The target is a DUF3347 domain-containing protein from Flavobacteriaceae.

Target sequence: MRTSIYTAILLLAFLNYSCGDEKKGSDSTEPEVKTVEQKFEHKAEKIEASFKDEDLSMIFSQYIDLKTALINSDAAAASQSAAVLTKAFANKGVDEASLSTVKKIEATKDIEAQRSAFVGVTNTVEELLKDGLESGKLFKQYCPMAFKNTGAYWLSETKEIANPYFGEKMYRCGRIDSIIQ

Starting minibinder sequence: QVSEEELEFIEEQMEVFMKDLIKNAPDPEESVEEAKENFEDNPEYEELLRKLRRKFRRRLRRHRRRQ

Structure prediction before any mutation:
């Protein structure tokens, strides 16, 4: 079940007013059985870097959509983003191993299998980005705990850490390993 | 409600993370504070976070003495 929506304190206060505070008429009791829960949802930031060609710009944009789905633990969204990225990889002419890896993400709804294959997709995109930026920066980030403390990387449009291997569970756990520019 | 199993998992993961940060991050204190944000609003993590802070400070001081 997704926990990507998060509407906490503010909505709680408003939803319970009829409520929460008053001694008069708010029900029963009821105060509030039904609180509005704030669900966790990460949203990608604008990509400020410029790319030397539009194919690479498209690939990185779709990579970020895939990463965002994994951060949100949304396997259906990850599969959909991987389908688009598969086409972008094929158009760019990446090798068959790279294409096979992104197809694994497309083909499953198992979030952990998708996260495992995402390691290889990250490697392919990083390789494509060598000398691929016209201006700006991207960030190679790292979580040492991923995959039973083997560690894993991802690429980010911002310095802020949003962990795609753990999602909400360890959302801010990671560090910038290096800058791509 | 946070289970004991979840608390133990988080403690173990944060210790791996802190070791990596001390060795490799340009600002280990900032990185640890950022990571803790995920847990700070839930009082069920309060004692775990105090324990981790003490362990982090001890490891960081020991690391700096070796430099």

None of these binders has been made or assayed, so all structures and outcomes are computed predictions.

## Trial 1: F17K

Each trial is compared with the best design so far, called the reference, which is initially the starting binder. F17K replaces a phenylalanine on the binder's first helix that rests against target P144, M145, C173 and G174.

The calculation strongly disfavors the change and finds no reliable binding pose. Lysine probably fits poorly because it puts a flexible, charged chain where a flat ring covered a largely nonpolar surface.

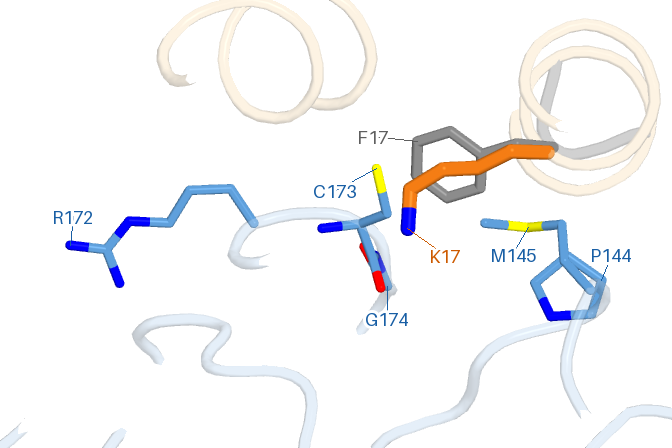
F17K is overlaid on the reference pose, with the old side chain gray, the new one orange and target P144, M145, C173 and G174 blue. Each close-up shows one of several predicted models, with close polar atoms joined by dashes; the text goes by what most predictions agree on, which may be fewer bonds.

## Trial 2: F9M/D20E

Both changes lie on helix 1, where binder F9 touches target K169, and binder D20 contacts target P144 and forms a salt bridge with target R175.

The modelled interaction gets much weaker, and the binder has no well-defined placement. Glutamate keeps the negative charge, but its extra length may misalign the salt bridge. Losing the ring at position 9 could also contribute.

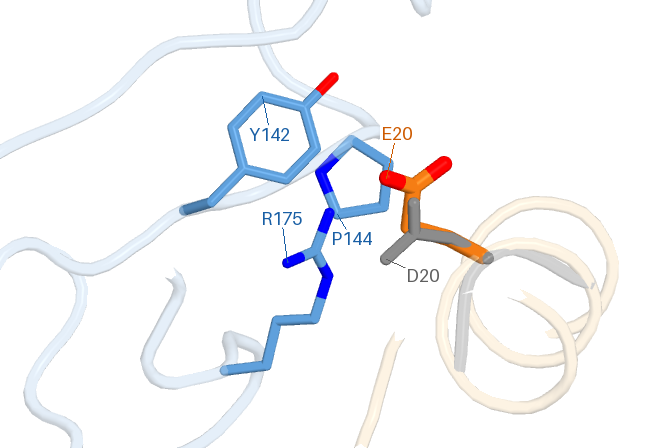
D20E is overlaid on the reference pose beside target Y142, P144 and R175.

## Trial 3: M14V/D20Y

Valine replaces binder M14, which lies against target M170, while tyrosine replaces the aspartate paired with target R175.

This combination is expected to reduce affinity sharply, and no dependable pose emerges. Tyrosine cannot supply the charge, and the shorter valine may not reach M170; either loss could be responsible.

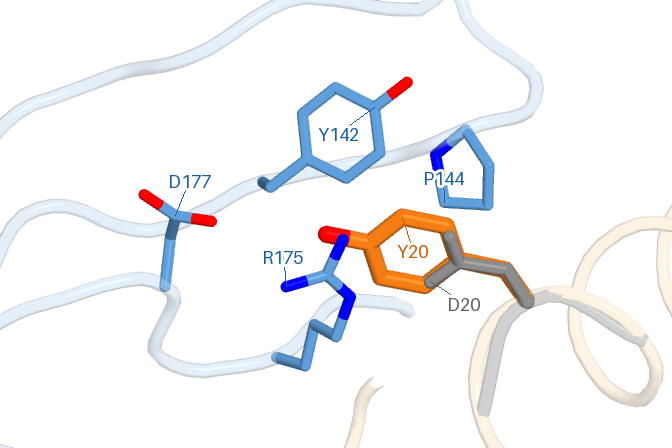
D20Y is superimposed on the reference pose near target Y142, P144, R175 and D177.

## Trial 4: D20V/E34W

The binder's salt-bridging D20 becomes valine, and E34 on helix 2 becomes tryptophan. E34 contacts target I161 and R172 and hydrogen-bonds to the backbone of I161.

The pair is heavily disfavored by the calculation, leaving the binder's position uncertain. Exchanging two acidic groups for hydrophobic ones plausibly suits this arginine-bearing surface poorly, although their effects cannot be separated.

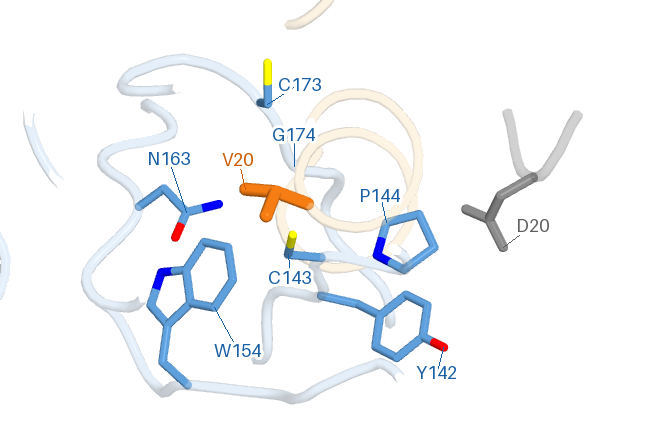
D20V is overlaid on the reference pose, with target Y142, P144, C173 and G174 drawn.

## Trial 5: V16P/A35E

Binder V16, on helix 1, nestles against target P144, M145 and N149. Binder A35, on helix 2, meets target C173.

Changing them to proline and glutamate is expected to hurt greatly, and the model settles on no clear complex. Proline lacks the amide hydrogen needed within a helix, while glutamate may bring too much bulk and charge to a spot occupied by a methyl group.

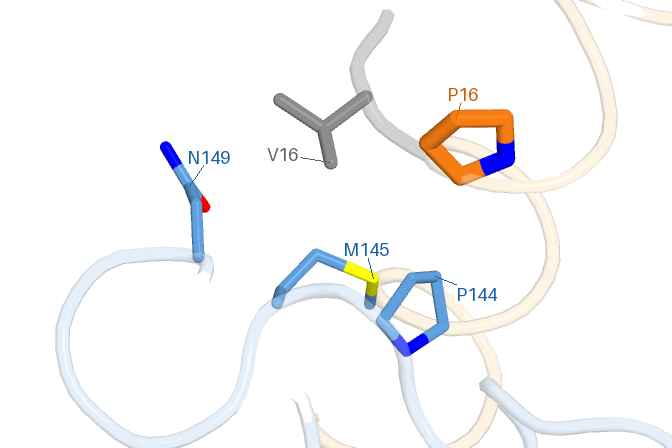
V16P is superimposed on the reference pose against target P144, M145 and N149.

## Trial 6: F9Y/A35L

This trial adds a hydroxyl to binder F9, next to target K169, and enlarges binder A35, next to target C173.

Predicted binding becomes far weaker, with no trustworthy pose. Both trials that enlarge A35 fare badly, which suggests limited room there, but each includes a second change that could be the cause.

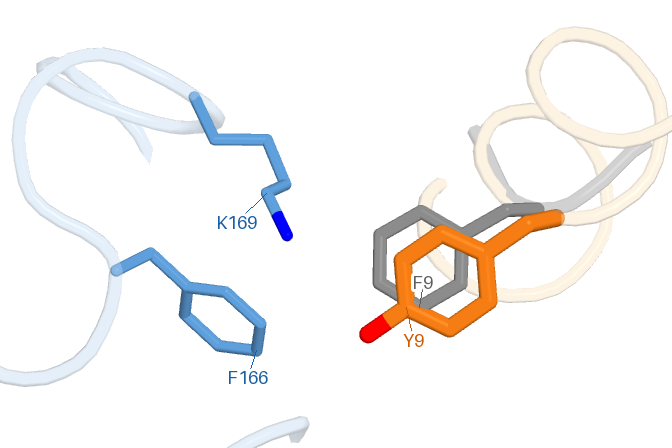
F9Y is overlaid on the reference pose near target F166 and K169.

## Trial 7: F17H

Histidine replaces the binder phenylalanine that covers target P144, M145, C173 and G174.

The change is expected to reduce affinity greatly, and the binder cannot be placed reliably. Histidine is aromatic, but smaller and more polar. Together with F17K, this suggests that the patch needs a broad hydrophobic side chain and that a ring alone is insufficient.

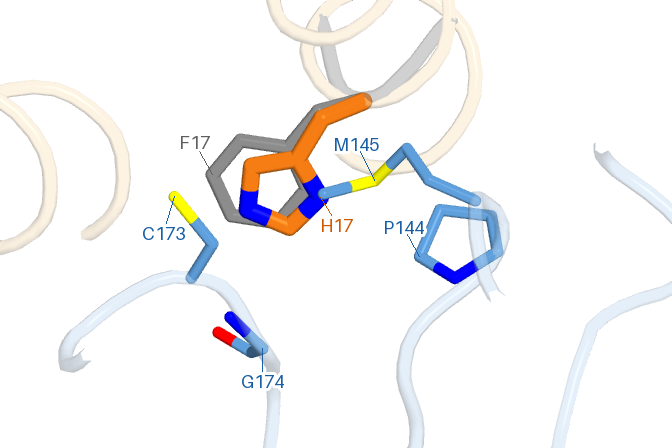
F17H is superimposed on the reference pose beside target P144, M145, C173 and G174.

## Trial 8: E34A

Alanine trims binder E34, removing the side chain that lies against target I161 and R172 and reaches the I161 backbone.

The change is favored by the calculation, and this design becomes the reference. The pose shifts, and A34 only grazes R172. The original hydrogen bond therefore seems dispensable. Lost contacts do not themselves explain a gain, though the shift may seat the rest of the binder better.

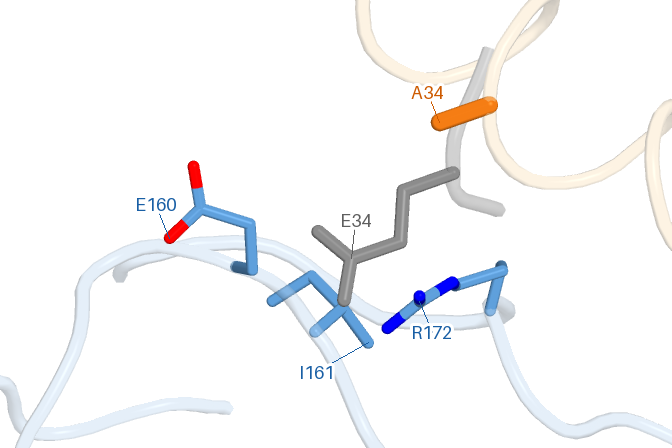
E34A is shown with target E160, I161 and R172.

## Trial 9: F9L/Q13M

Two residues on helix 1 change. In the new reference, binder F9 has no lasting contact with the target, and binder Q13 touches only target M145.

The modelled interaction gets stronger, so both changes join E34A in the reference. M13 contacts target M145, F166 and M170, whereas L9 has no consistent partner. A flexible, nonpolar methionine fitting this hydrophobic cluster is the likely explanation, but neither change is tried alone.

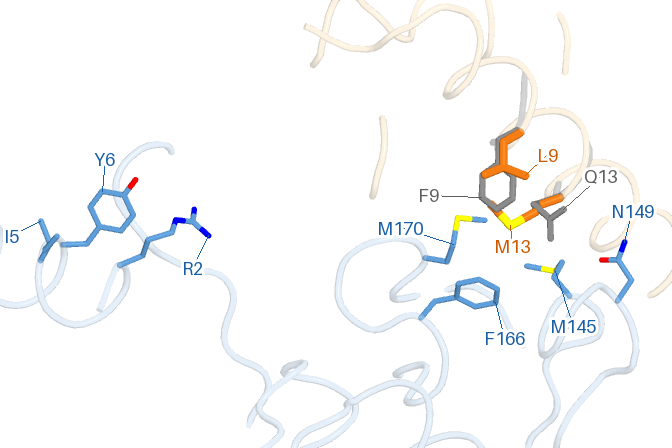
Q13M and F9L are shown with target residues including M145, N149, F166 and M170.

## Trial 10: D20Y/N24D

Binder D20 now touches target Y142 and P144 while keeping its salt bridge to target R175. Binder N24, one helical turn away, also leans on R175.

The calculation strongly disfavors the pair and yields no convincing pose. An acid at position 24 apparently cannot make up for the one removed from position 20, at least with a bulky tyrosine there.

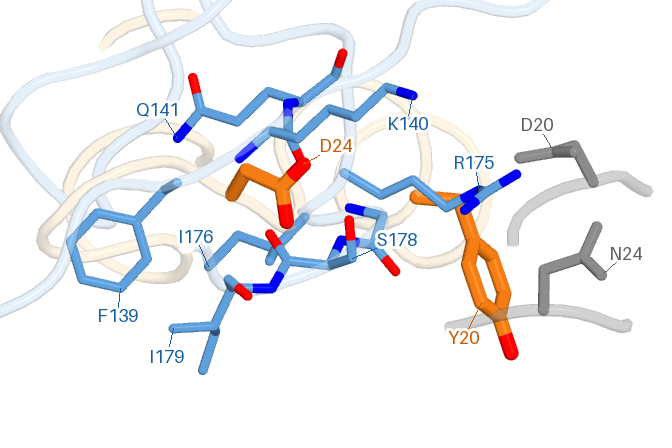
D20Y and N24D are overlaid on the reference pose near target Q141, R175 and D177.

## Trial 11: D20M

Here the only change is methionine for the binder aspartate that meets target Y142, P144 and R175.

A large drop in affinity is expected, and the binding arrangement becomes uncertain. This isolates the importance of D20. Methionine offers nonpolar surface but no charge, so the lost salt bridge is the probable cause. The earlier glutamate variant hints that length matters too.

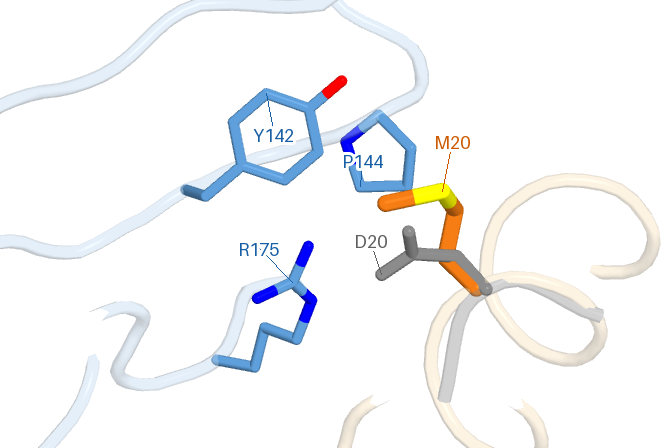
D20M is superimposed on the reference pose beside target Y142, P144 and R175.

## Trial 12: A34L

Leucine replaces binder A34, which makes only glancing contact with target R172.

The modelled interaction is essentially unchanged, and the reference keeps alanine. Although the pose shifts, L34 still just brushes R172. The added hydrophobic bulk seems to find little to bury itself against.

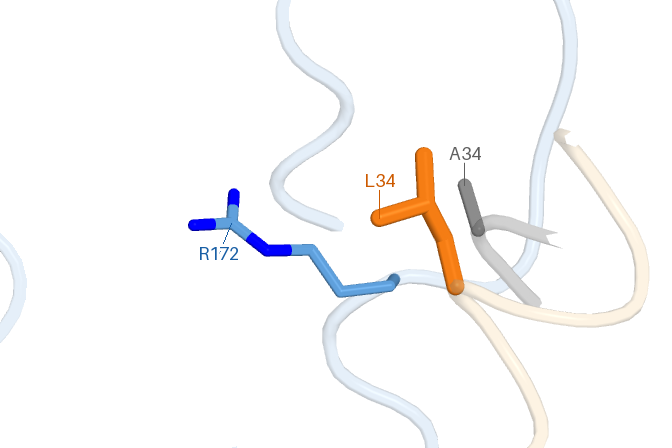
A34L is shown next to target R172.

## Trial 13: A25I/N38Y

Binder A25 sits in a loop and scarcely reaches target R175. Binder N38, on helix 2, hydrogen-bonds to the backbone of target E168 and K169.

Together the changes are expected to hurt severely. The binder adopts a different pose, in which neither I25 nor Y38 keeps a steady contact. Tyrosine probably cannot reproduce the short reach of the asparagine amide, though the larger loop residue may share the blame.

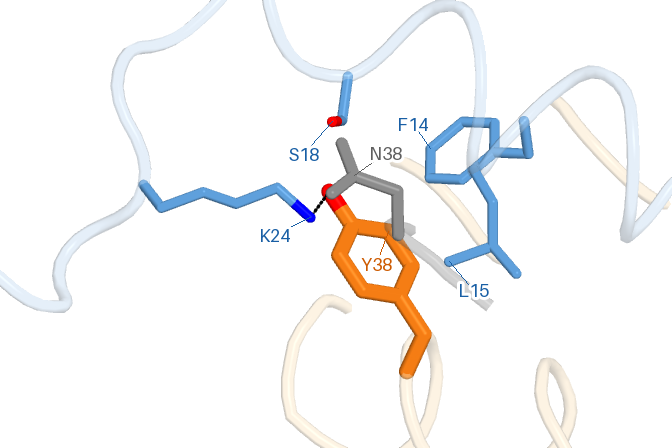
N38Y is shown with the old binder overlaid on the new pose, near target F14, L15, S18 and K24.

## Trial 14: V16P/E37G

Proline replaces binder V16, which contacts target P144, M145 and N149. Glycine replaces binder E37, a helix 2 residue that skims target R172.

The pair is strongly disfavored by the calculation, with no credible pose. Both substitutions tend to destabilize helices, so damage to the fold may compound the loss of valine's packing.

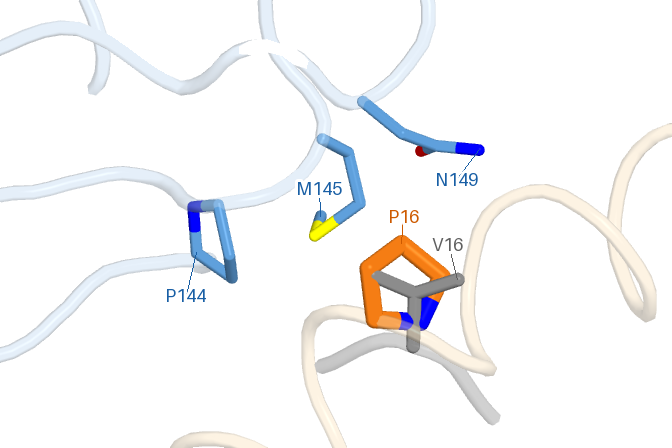
V16P is overlaid on the reference pose beside target P144, M145 and N149.

## Trial 15: V16A

Alanine shortens binder V16, removing the branches that face target P144, M145 and N149.

The modelled interaction gets far weaker, and A16 makes no persistent contact with the target. Because alanine suits helices well, the result points to lost packing and suggests that valine's bulk matters in its own right.

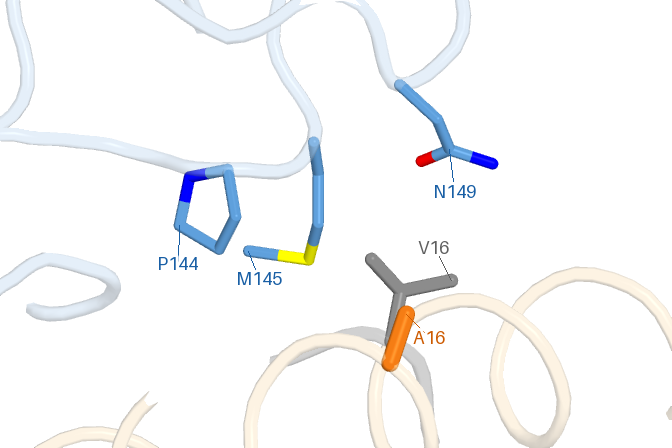
V16A is shown with target P144, M145 and N149.

## Trial 16: A34E/R59L

Glutamate returns at binder position 34, where alanine lightly touches target R172. Leucine replaces binder R59, a helix 3 residue with no regular target contact.

The pair is expected to enhance affinity and is carried forward. E34 only grazes R172, without regaining its hydrogen bond to target I161, and L59 does not engage the target. These contacts do not explain the gain, and neither change can be credited separately.

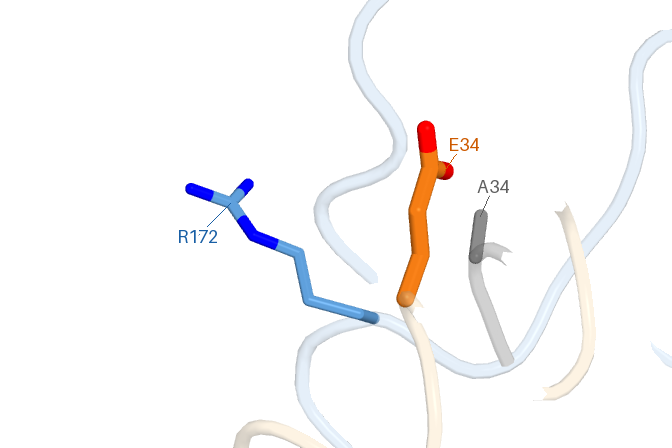
A34E is shown next to target R172.

## What the target wants from a binder

The best design is that of trial 16, which the calculation favors by a wide margin over the start. With position 34 restored, its net changes are F9L/Q13M/R59L.

Final sequence: QVSEEELELIEEMMEVFMKDLIKNAPDPEESVEEAKENFEDNPEYEELLRKLRRKFRRLLRRHRRRQ

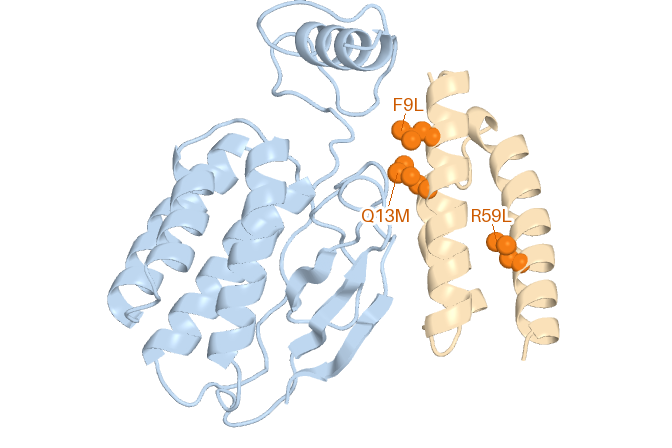
The final complex has the target in pale blue, the binder in pale orange and side chains that differ from the start as orange spheres.

The predictions favor a hydrophobic face on binder helix 1. F17 supplies a large nonpolar ring over target P144, M145, C173 and G174, and V16 supplies branched bulk against target P144, M145 and N149; single changes support both. Methionines at binder positions 13 and 14 meet target M170, with M13 also reaching target M145 and F166, although their support comes from paired changes.

Around this core, the predictions favor short polar side chains, above all aspartate at binder position 20 opposite target R175, which binder L21 and N24 also touch. On helix 2, the best design keeps a small A35 against target C173, N38 bonded to the backbone of target E168 and K169, and F39 against target M170. Binder position 34 is tolerant, accepting alanine, leucine or glutamate.

The calculations argue against polar residues at binder position 17, shrinking V16 or replacing D20. Less directly, they also warn against enlarging A35 or N38 and against placing proline or glycine within the contacting helices.